The starting design is a nanobody of 123 residues, set against a thermonuclease family protein from Shewanella.

Target sequence: MITGAHAVDSGIITVKKVVSVYDGDTFRAILPNETKDQKIRVRGVDTPEIKGQCSYEKDAALRARDFTKSLLMNAKVIQLSDVGEEKYHRVLAKVTIDGVDLANTLISEGLGRQWKGRRESWCVPVTH

Starting design: EVQLVESGGGVVQPGRSLRLSCAASGFTIRNYYMHWVRQAPGKGLEWIGNIFSGGNTNYNPSLKSLVTISRDDSTNTLYLQMNSLRAEDTAIYYCARIPAADVYGGILGAGSWGKGTLVTVSS

In silico complex, binder last:
């Protein structure tokens, strides 16, 4: 039992291995003291869906996925913080790659949008 | 504060080689697409190429055989090696961090840019 209520563990989980990258904001990884991978959802960002509604969204999803995959696979250290609950098979977390927040990087690259509580369309609206 | 400072420009004779440097600060260059772009006198911006995490490079097909982009992550420095220089390679050379979405949309003027370094190829 850990005592010392004023001593703070970092609350940071260092990823042991990236198993796969589904899209720009979702990947699977093995965490410390576990043998089975977990599905990690990147907190604070929404990226286009691989099975999007239009060709733009599908192409943008591949760009975002490849971007996230390259960062994760070439990282020296990947850390999770602000770990929260999502549906019973996903871990929602802030993801830091070599000290840089992944959500902010995706947004600054135009590959993702700040998550505002609901998914917004990635396809150009029809106008007259 | 994001800063990009190019260096290594100057006057060089045709047929010679030149290496340009770009010192970056305020961010970690390996986590972003980093670009070289040039502007010849009286012309628009011409994309040269980029480099991303893992060292993967992409080049303007018309320049691919003449240039090599590299970086040193330990010094946070981007490089452009140019070979067999010609008078038409005279330009201001910029390094830039351009968001990927803007590059796909053909918008090269977005993002963070250095002030450029002038390369003059002349007899």

All structures and binding outcomes here are computed predictions, with no laboratory measurement behind them. Residues are numbered sequentially along each chain, not by an antibody scheme.

The binder rests on a largely helical surface. Its Asn31, Tyr33 and Phe52 cover a patch formed by target Phe67, Ser70 and Leu71, while the backbones of its Ala100 and Ala101 hydrogen-bond to target Glu109. Binder Arg30 forms a salt bridge with target Asp98, and binder Tyr104 lies against target Arg63. Each variant is built from, and compared with, the best design so far, called the parent.

Q: What does S53D, in CDR2, do to the starting design?

A: It is predicted to impair binding. Binder Ser53 makes a backbone hydrogen bond to target Ser70, and with aspartate there the binder cannot be placed reliably. The site may not accommodate a larger, charged side chain.

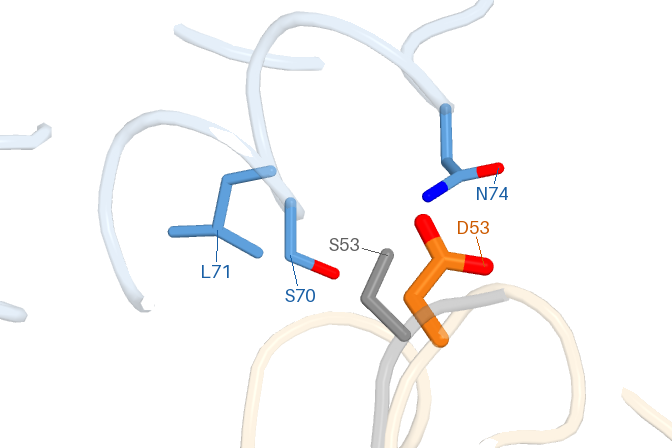
S53D laid onto the parent's pose near target Ser70, Leu71 and Asn74, with the old side chain gray, the new one orange and target residues blue. Throughout, dashed lines are the polar contacts of just the one model drawn; the text follows the consensus of the predictions, so the two can differ.

Q: How does G54E, at the next CDR2 position, fare?

A: This variant is predicted to bind worse. Binder Gly54 only grazes target Asn74, and the glutamate variant has no dependable pose. The loop may need glycine's small size or backbone freedom.

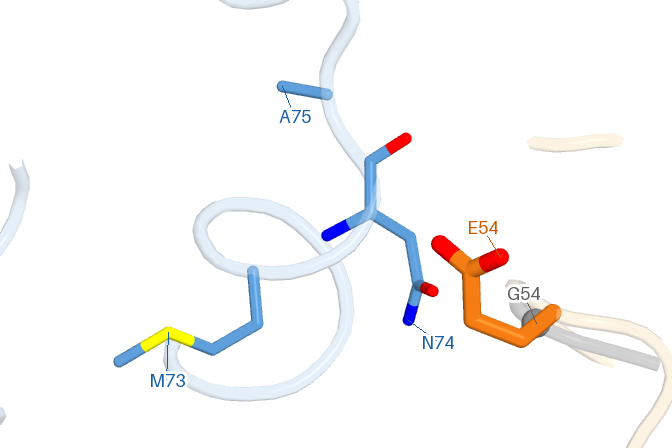
G54E laid onto the parent's pose, beside target Met73, Asn74 and Ala75.

Q: What follows from Y104R in CDR3?

A: The mutation is computed to be unfavorable. Binder Tyr104 rests against target Arg63, so arginine would put two positive charges together. Repulsion is plausible, though the variant's placement is too uncertain to show it.

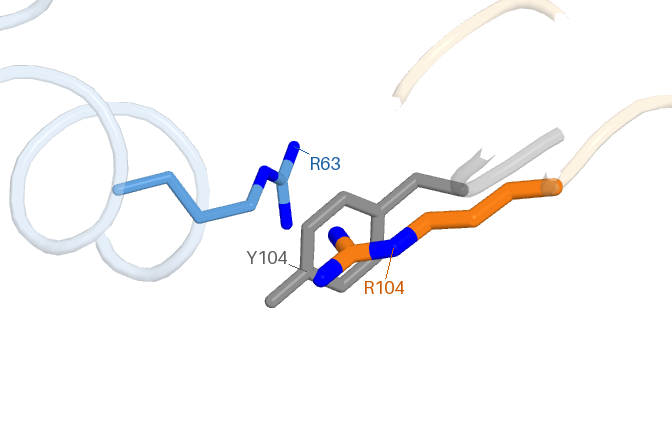
Y104R laid onto the parent's pose, beside target Arg63.

Q: What is the effect of S53A in CDR2?

A: It is predicted to be beneficial, and the variant becomes the parent. The binder shifts, and its residue 53 trades the backbone bond to target Ser70 for contact with target Val100, a natural partner for a methyl group. Binder Tyr33 gains packing against target Leu71 and a backbone hydrogen bond to Glu109, while binder Asn31 leaves Leu71. Binder Arg30 gives up its salt bridge and a bond to target Asn74, bonding instead to the backbone of target Asp98.

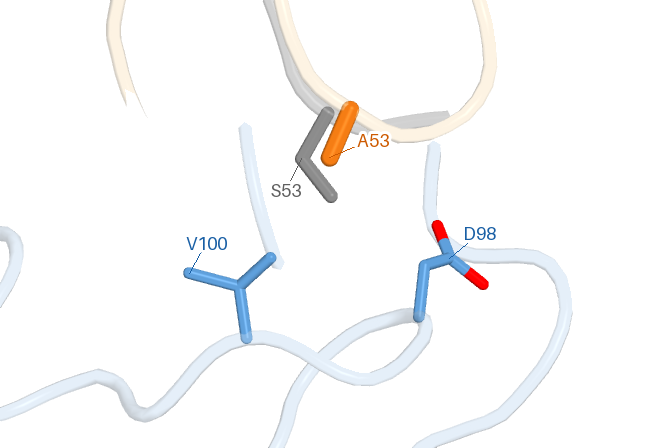
S53A near target Asp98 and Val100, with the old binder laid onto the new pose.

Q: What happens when Y32R and Y33F are combined in CDR1?

A: The pair is predicted to improve binding greatly, and both are carried forward. Binder Tyr32 by now only brushes target Ser108 and Glu109, whereas Arg32 lies against Ser108, hydrogen-bonds to its backbone and forms a salt bridge with Glu109. Binder Phe33 keeps the tyrosine's contacts with target Phe67, Leu71 and Glu109. The new contacts are arginine's, but the two mutations' contributions cannot be separated.

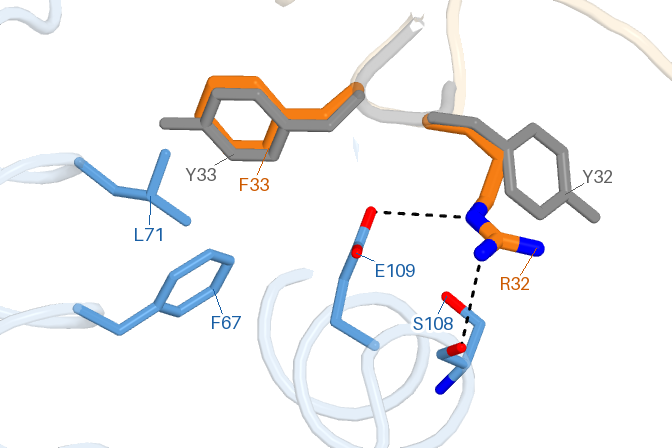
Y32R and Y33F with target Phe67, Leu71, Ser108 and Glu109.

Q: How does a variant with F33H in CDR1 and G54W in CDR2 compare?

A: It is predicted to bind far worse, with no reliable pose. Histidine puts a polar ring where binder Phe33 meets hydrophobic target Phe67 and Leu71. Tryptophan adds bulk where binder Gly54 skims target Lys76 and Asp98. Either or both could be responsible.

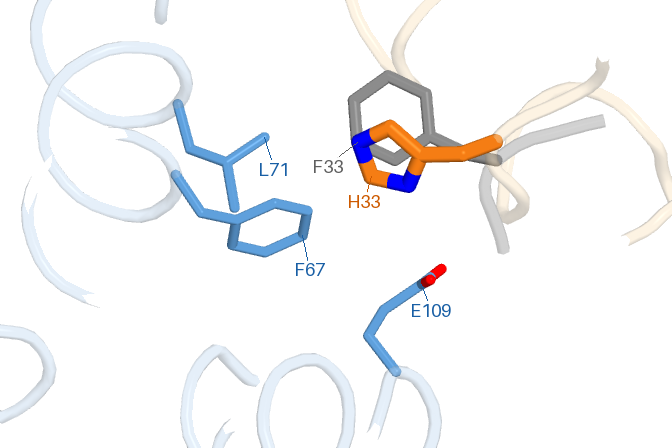
F33H with target Phe67, Leu71 and Glu109.

Q: What does N56Y do in CDR2?

A: It is computed to be favorable and joins the parent. Binder Asn56 touches only target Asn74, while Tyr56 spans Ser70, Leu71 and Asn74. The broad ring probably covers this stretch of helix more fully. Contact between binder Ala53 and target Val100, which has lapsed in the parent, also returns.

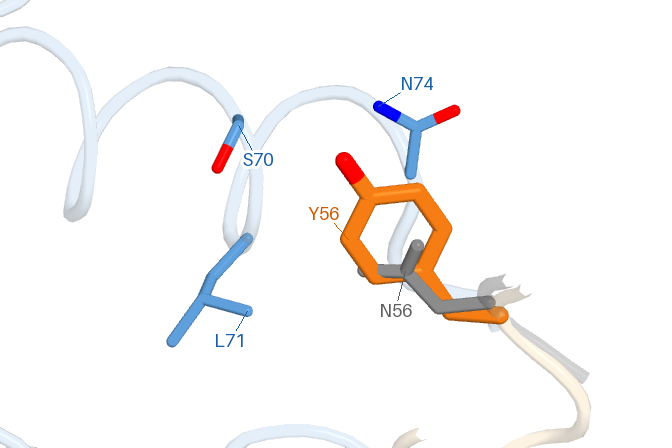
N56Y with target Ser70, Leu71 and Asn74.

Q: What comes of A101G in CDR3?

A: The change is predicted to be strongly deleterious. Binder Ala101 bonds backbone to backbone with target Glu109 and sits against Gly110, but the glycine variant finds no settled position. Glycine could make the same bond, so the likely costs are the missing methyl group and a floppier loop.

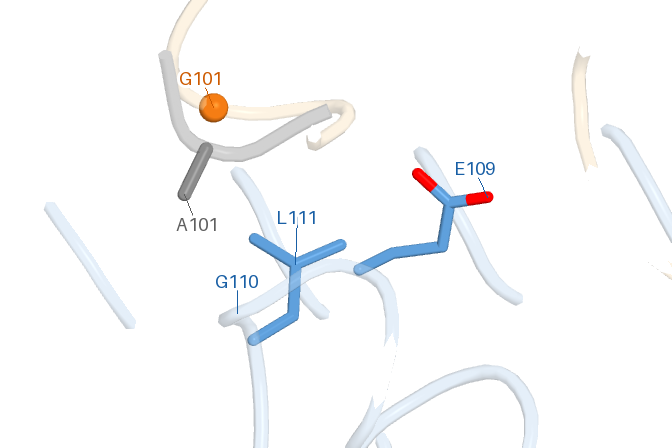
A101G laid onto the parent's pose, beside target Glu109, Gly110 and Leu111.

Q: How does the parent respond to G54D in CDR2?

A: The mutation is predicted to impair binding severely. Binder Gly54 now makes a backbone hydrogen bond to target Lys76, and aspartate leaves the complex poorly defined. As with glutamate, a side chain may crowd or strain the loop, and nearby target Asp98 could add repulsion.

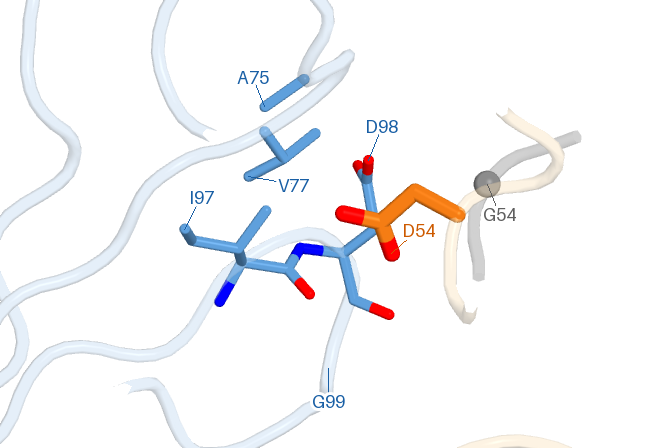
G54D laid onto the parent's pose, among target Ala75, Val77, Ile97, Asp98 and Gly99.

Q: What about Y56L in CDR2?

A: Leucine is computed to be unfavorable. It keeps the tyrosine's contact with target Asn74 but misses Ser70 and Leu71, apparently covering less helix than a ring can. Binder Ala53 also loses target Val100, and binder Tyr104 loses target Phe67.

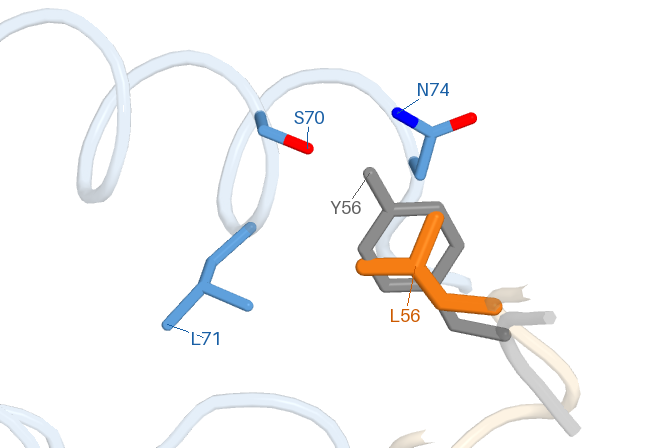
Y56L with target Ser70, Leu71 and Asn74.

Q: What is the result of F33S in CDR1?

A: The variant is predicted to bind much worse. Binder Ser33 keeps the backbone bond to target Glu109 and adds another hydrogen bond to it, but the ring's packing against Phe67, Leu71 and Glu109 disappears. Binder Arg32 loses its salt bridge, and binder Phe52 leaves target Val100 and Thr105. One extra hydrogen bond seems poor payment for hydrophobic burial.

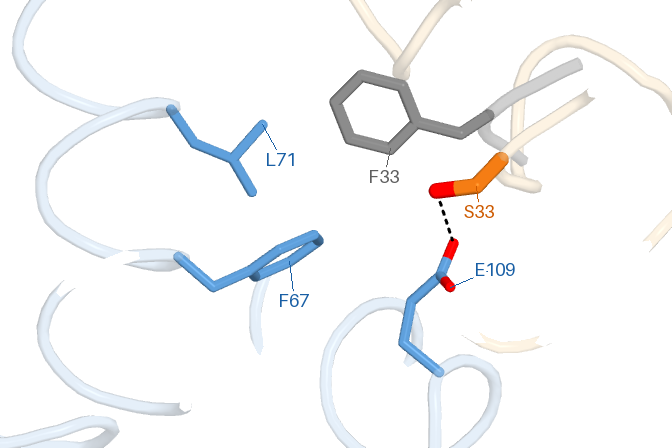
F33S with target Phe67, Leu71 and Glu109.

Q: How do R32I in CDR1 and Y56F in CDR2 fare together?

A: They are predicted to be highly deleterious. Binder Ile32 hardly reaches target Ser108 and Glu109, although binder Arg97 takes over the hydrogen bond and salt bridge there. Binder Phe56 retains the tyrosine's packing, while binder Arg30, Ala53 and Tyr104 lose contacts. Removing Arg32 is the likelier cause, but neither mutation is tested alone.

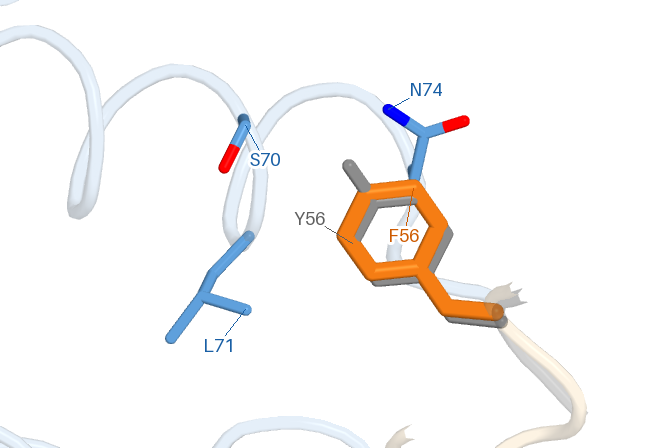
Y56F with target Ser70, Leu71 and Asn74.

Q: What happens with F33L in CDR1 plus Y104Q in CDR3?

A: This combination is computed to be very unfavorable. In a shifted pose, binder Leu33 keeps only the backbone bond to target Glu109. Binder Gln104 just grazes target Arg63, where tyrosine lies against Arg63, Phe67 and Leu111. Binder Phe52 and Ala100 pick up target Phe67 and Leu111 respectively, seemingly without making up for the lost rings.

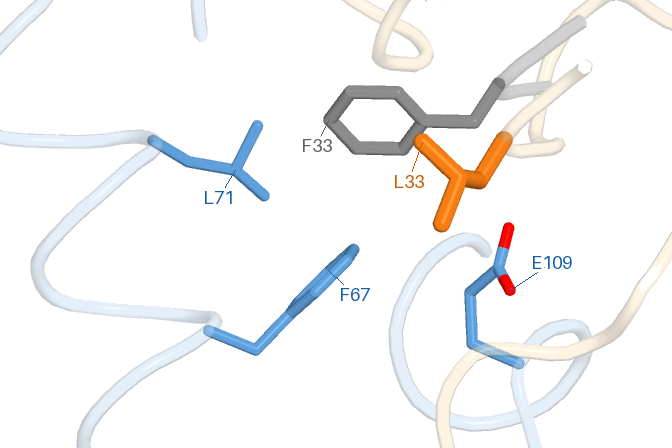
F33L, from the paired variant, with target Phe67, Leu71 and Glu109.

Q: What does F33L do on its own?

A: Alone, it is also predicted to impair binding greatly. Binder Leu33 touches target Phe67 and Glu109 but loses Leu71 and the backbone bond. Binder Arg32 loses its salt bridge, and binder Arg30 its bond to target Asp98. Hydrophobicity appears insufficient without the ring's shape and reach.

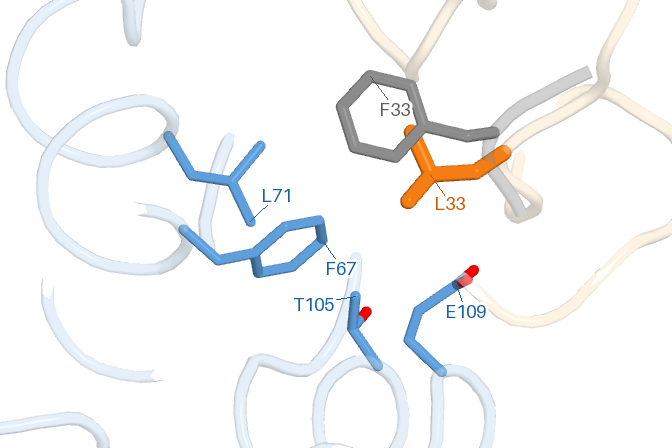
F33L with target Phe67, Leu71, Thr105 and Glu109.

Q: How does Y56M in CDR2 compare with the parent?

A: It is predicted to bind worse. Binder Met56 reaches target Leu71 and Asn74 but lacks the tyrosine's contact with Ser70. As with leucine, a nonaromatic side chain seems to fit this surface less well.

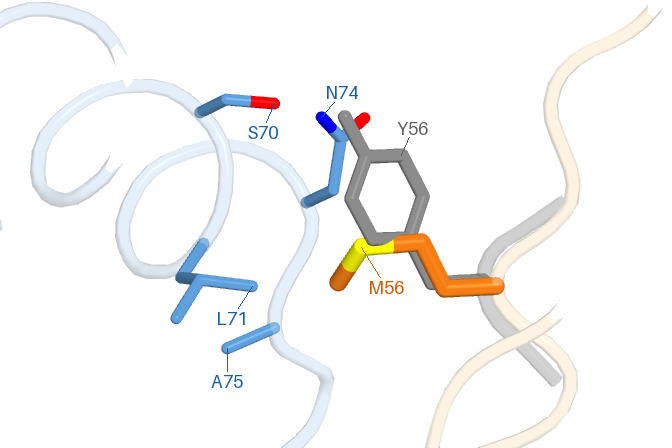
Y56M with target Ser70, Leu71, Asn74 and Ala75.

Q: What is the effect of F52L in CDR2 with A110P in CDR3?

A: Together they are predicted to be deleterious. The binder moves, and its Leu52 meets target Phe67, Ser70 and Leu71, whereas phenylalanine meets Leu71, Val100 and Thr105. Binder Arg30 loses its hydrogen bond and approaches the like charge of target Lys76. Binder residue 110 has no consistent target contact in either form, but proline could reshape the loop, so the cause stays open.

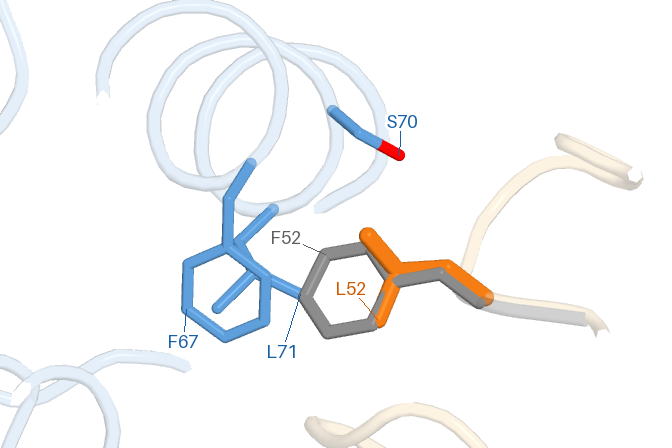
F52L near target Phe67, Ser70 and Leu71, with the old binder laid onto the new pose.

Q: What follows from R30E in CDR1?

A: The charge reversal is computed to be strongly unfavorable. Binder Arg30 hydrogen-bonds to the backbone of target Asp98 and lies along Val100, while Glu30 merely brushes Val100. Glutamate cannot donate that bond and may be repelled by Asp98. Binder Phe52 and Tyr104 also lose some packing.

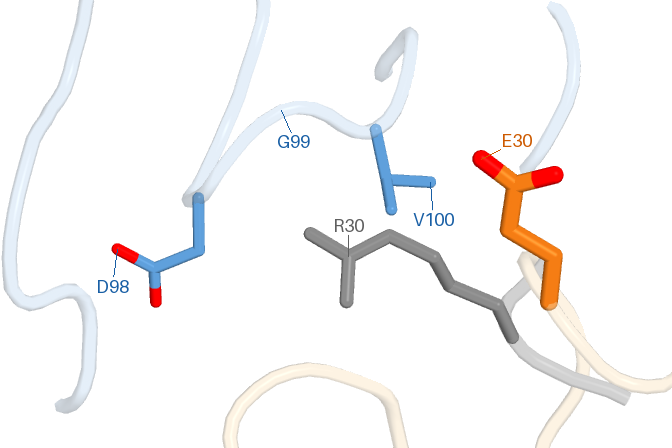
R30E with target Asp98, Gly99 and Val100.

Q: What do N31D in CDR1 and A100D in CDR3 do together?

A: The variant is predicted to bind far worse, and no trustworthy pose emerges. Binder Asn31 has only glancing contacts, but binder Ala100 nestles against target Phe67 and Glu109 and bonds to the latter through its backbone. A carboxylate between a ring and another acid is probably costly, though N31D may contribute.

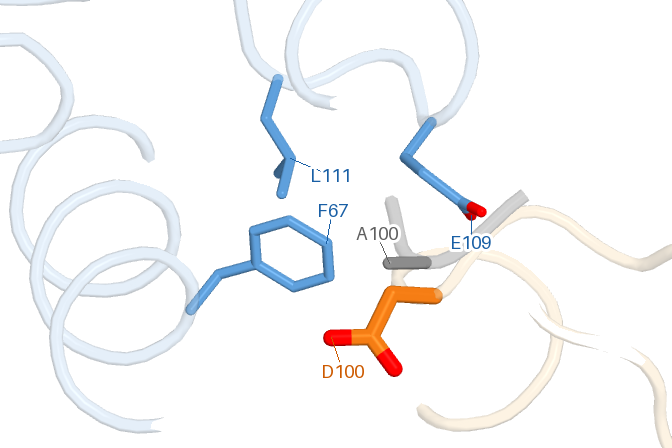
A100D laid onto the parent's pose, beside target Phe67, Glu109 and Leu111.

The best design overall carries Y32R, Y33F, S53A and N56Y. It is predicted to bind far better than the start, with a confidently modelled interface.

Final design: EVQLVESGGGVVQPGRSLRLSCAASGFTIRNRFMHWVRQAPGKGLEWIGNIFAGGYTNYNPSLKSLVTISRDDSTNTLYLQMNSLRAEDTAIYYCARIPAADVYGGILGAGSWGKGTLVTVSS

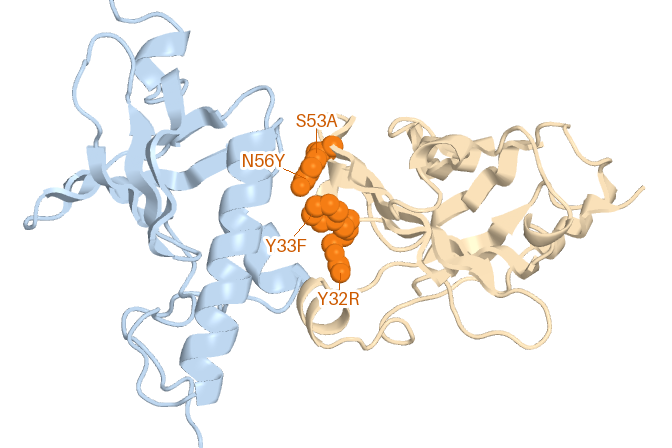
The whole final complex, with the target pale blue, the binder pale orange and side chains that differ from the start as orange spheres.

The predictions favor a binder that covers the target helix from Arg63 to Asn74 with aromatic rings. Binder Phe33 sits on target Phe67 and Leu71, where leucine and serine are poor substitutes. Binder Tyr56 spans target Ser70, Leu71 and Asn74 better than asparagine, leucine or methionine. Binder Phe52 and Tyr104 extend the cover toward target Val100 and Arg63, though Phe52 is never tested alone.

Around these rings, the predictions favor arginine at binder position 30, near target Asp98, and probably at 32, near target Glu109, where the evidence comes from paired mutations. They also favor small residues where the loops come close: binder Ala53 against target Val100, glycine at binder position 54, and binder Ala100 and Ala101 holding their backbones against target Glu109. The changes to avoid in the binder are acidic side chains at 30, 53, 54 and probably 100, arginine at 104, glycine at 101, and loss of the ring at 33 or 56.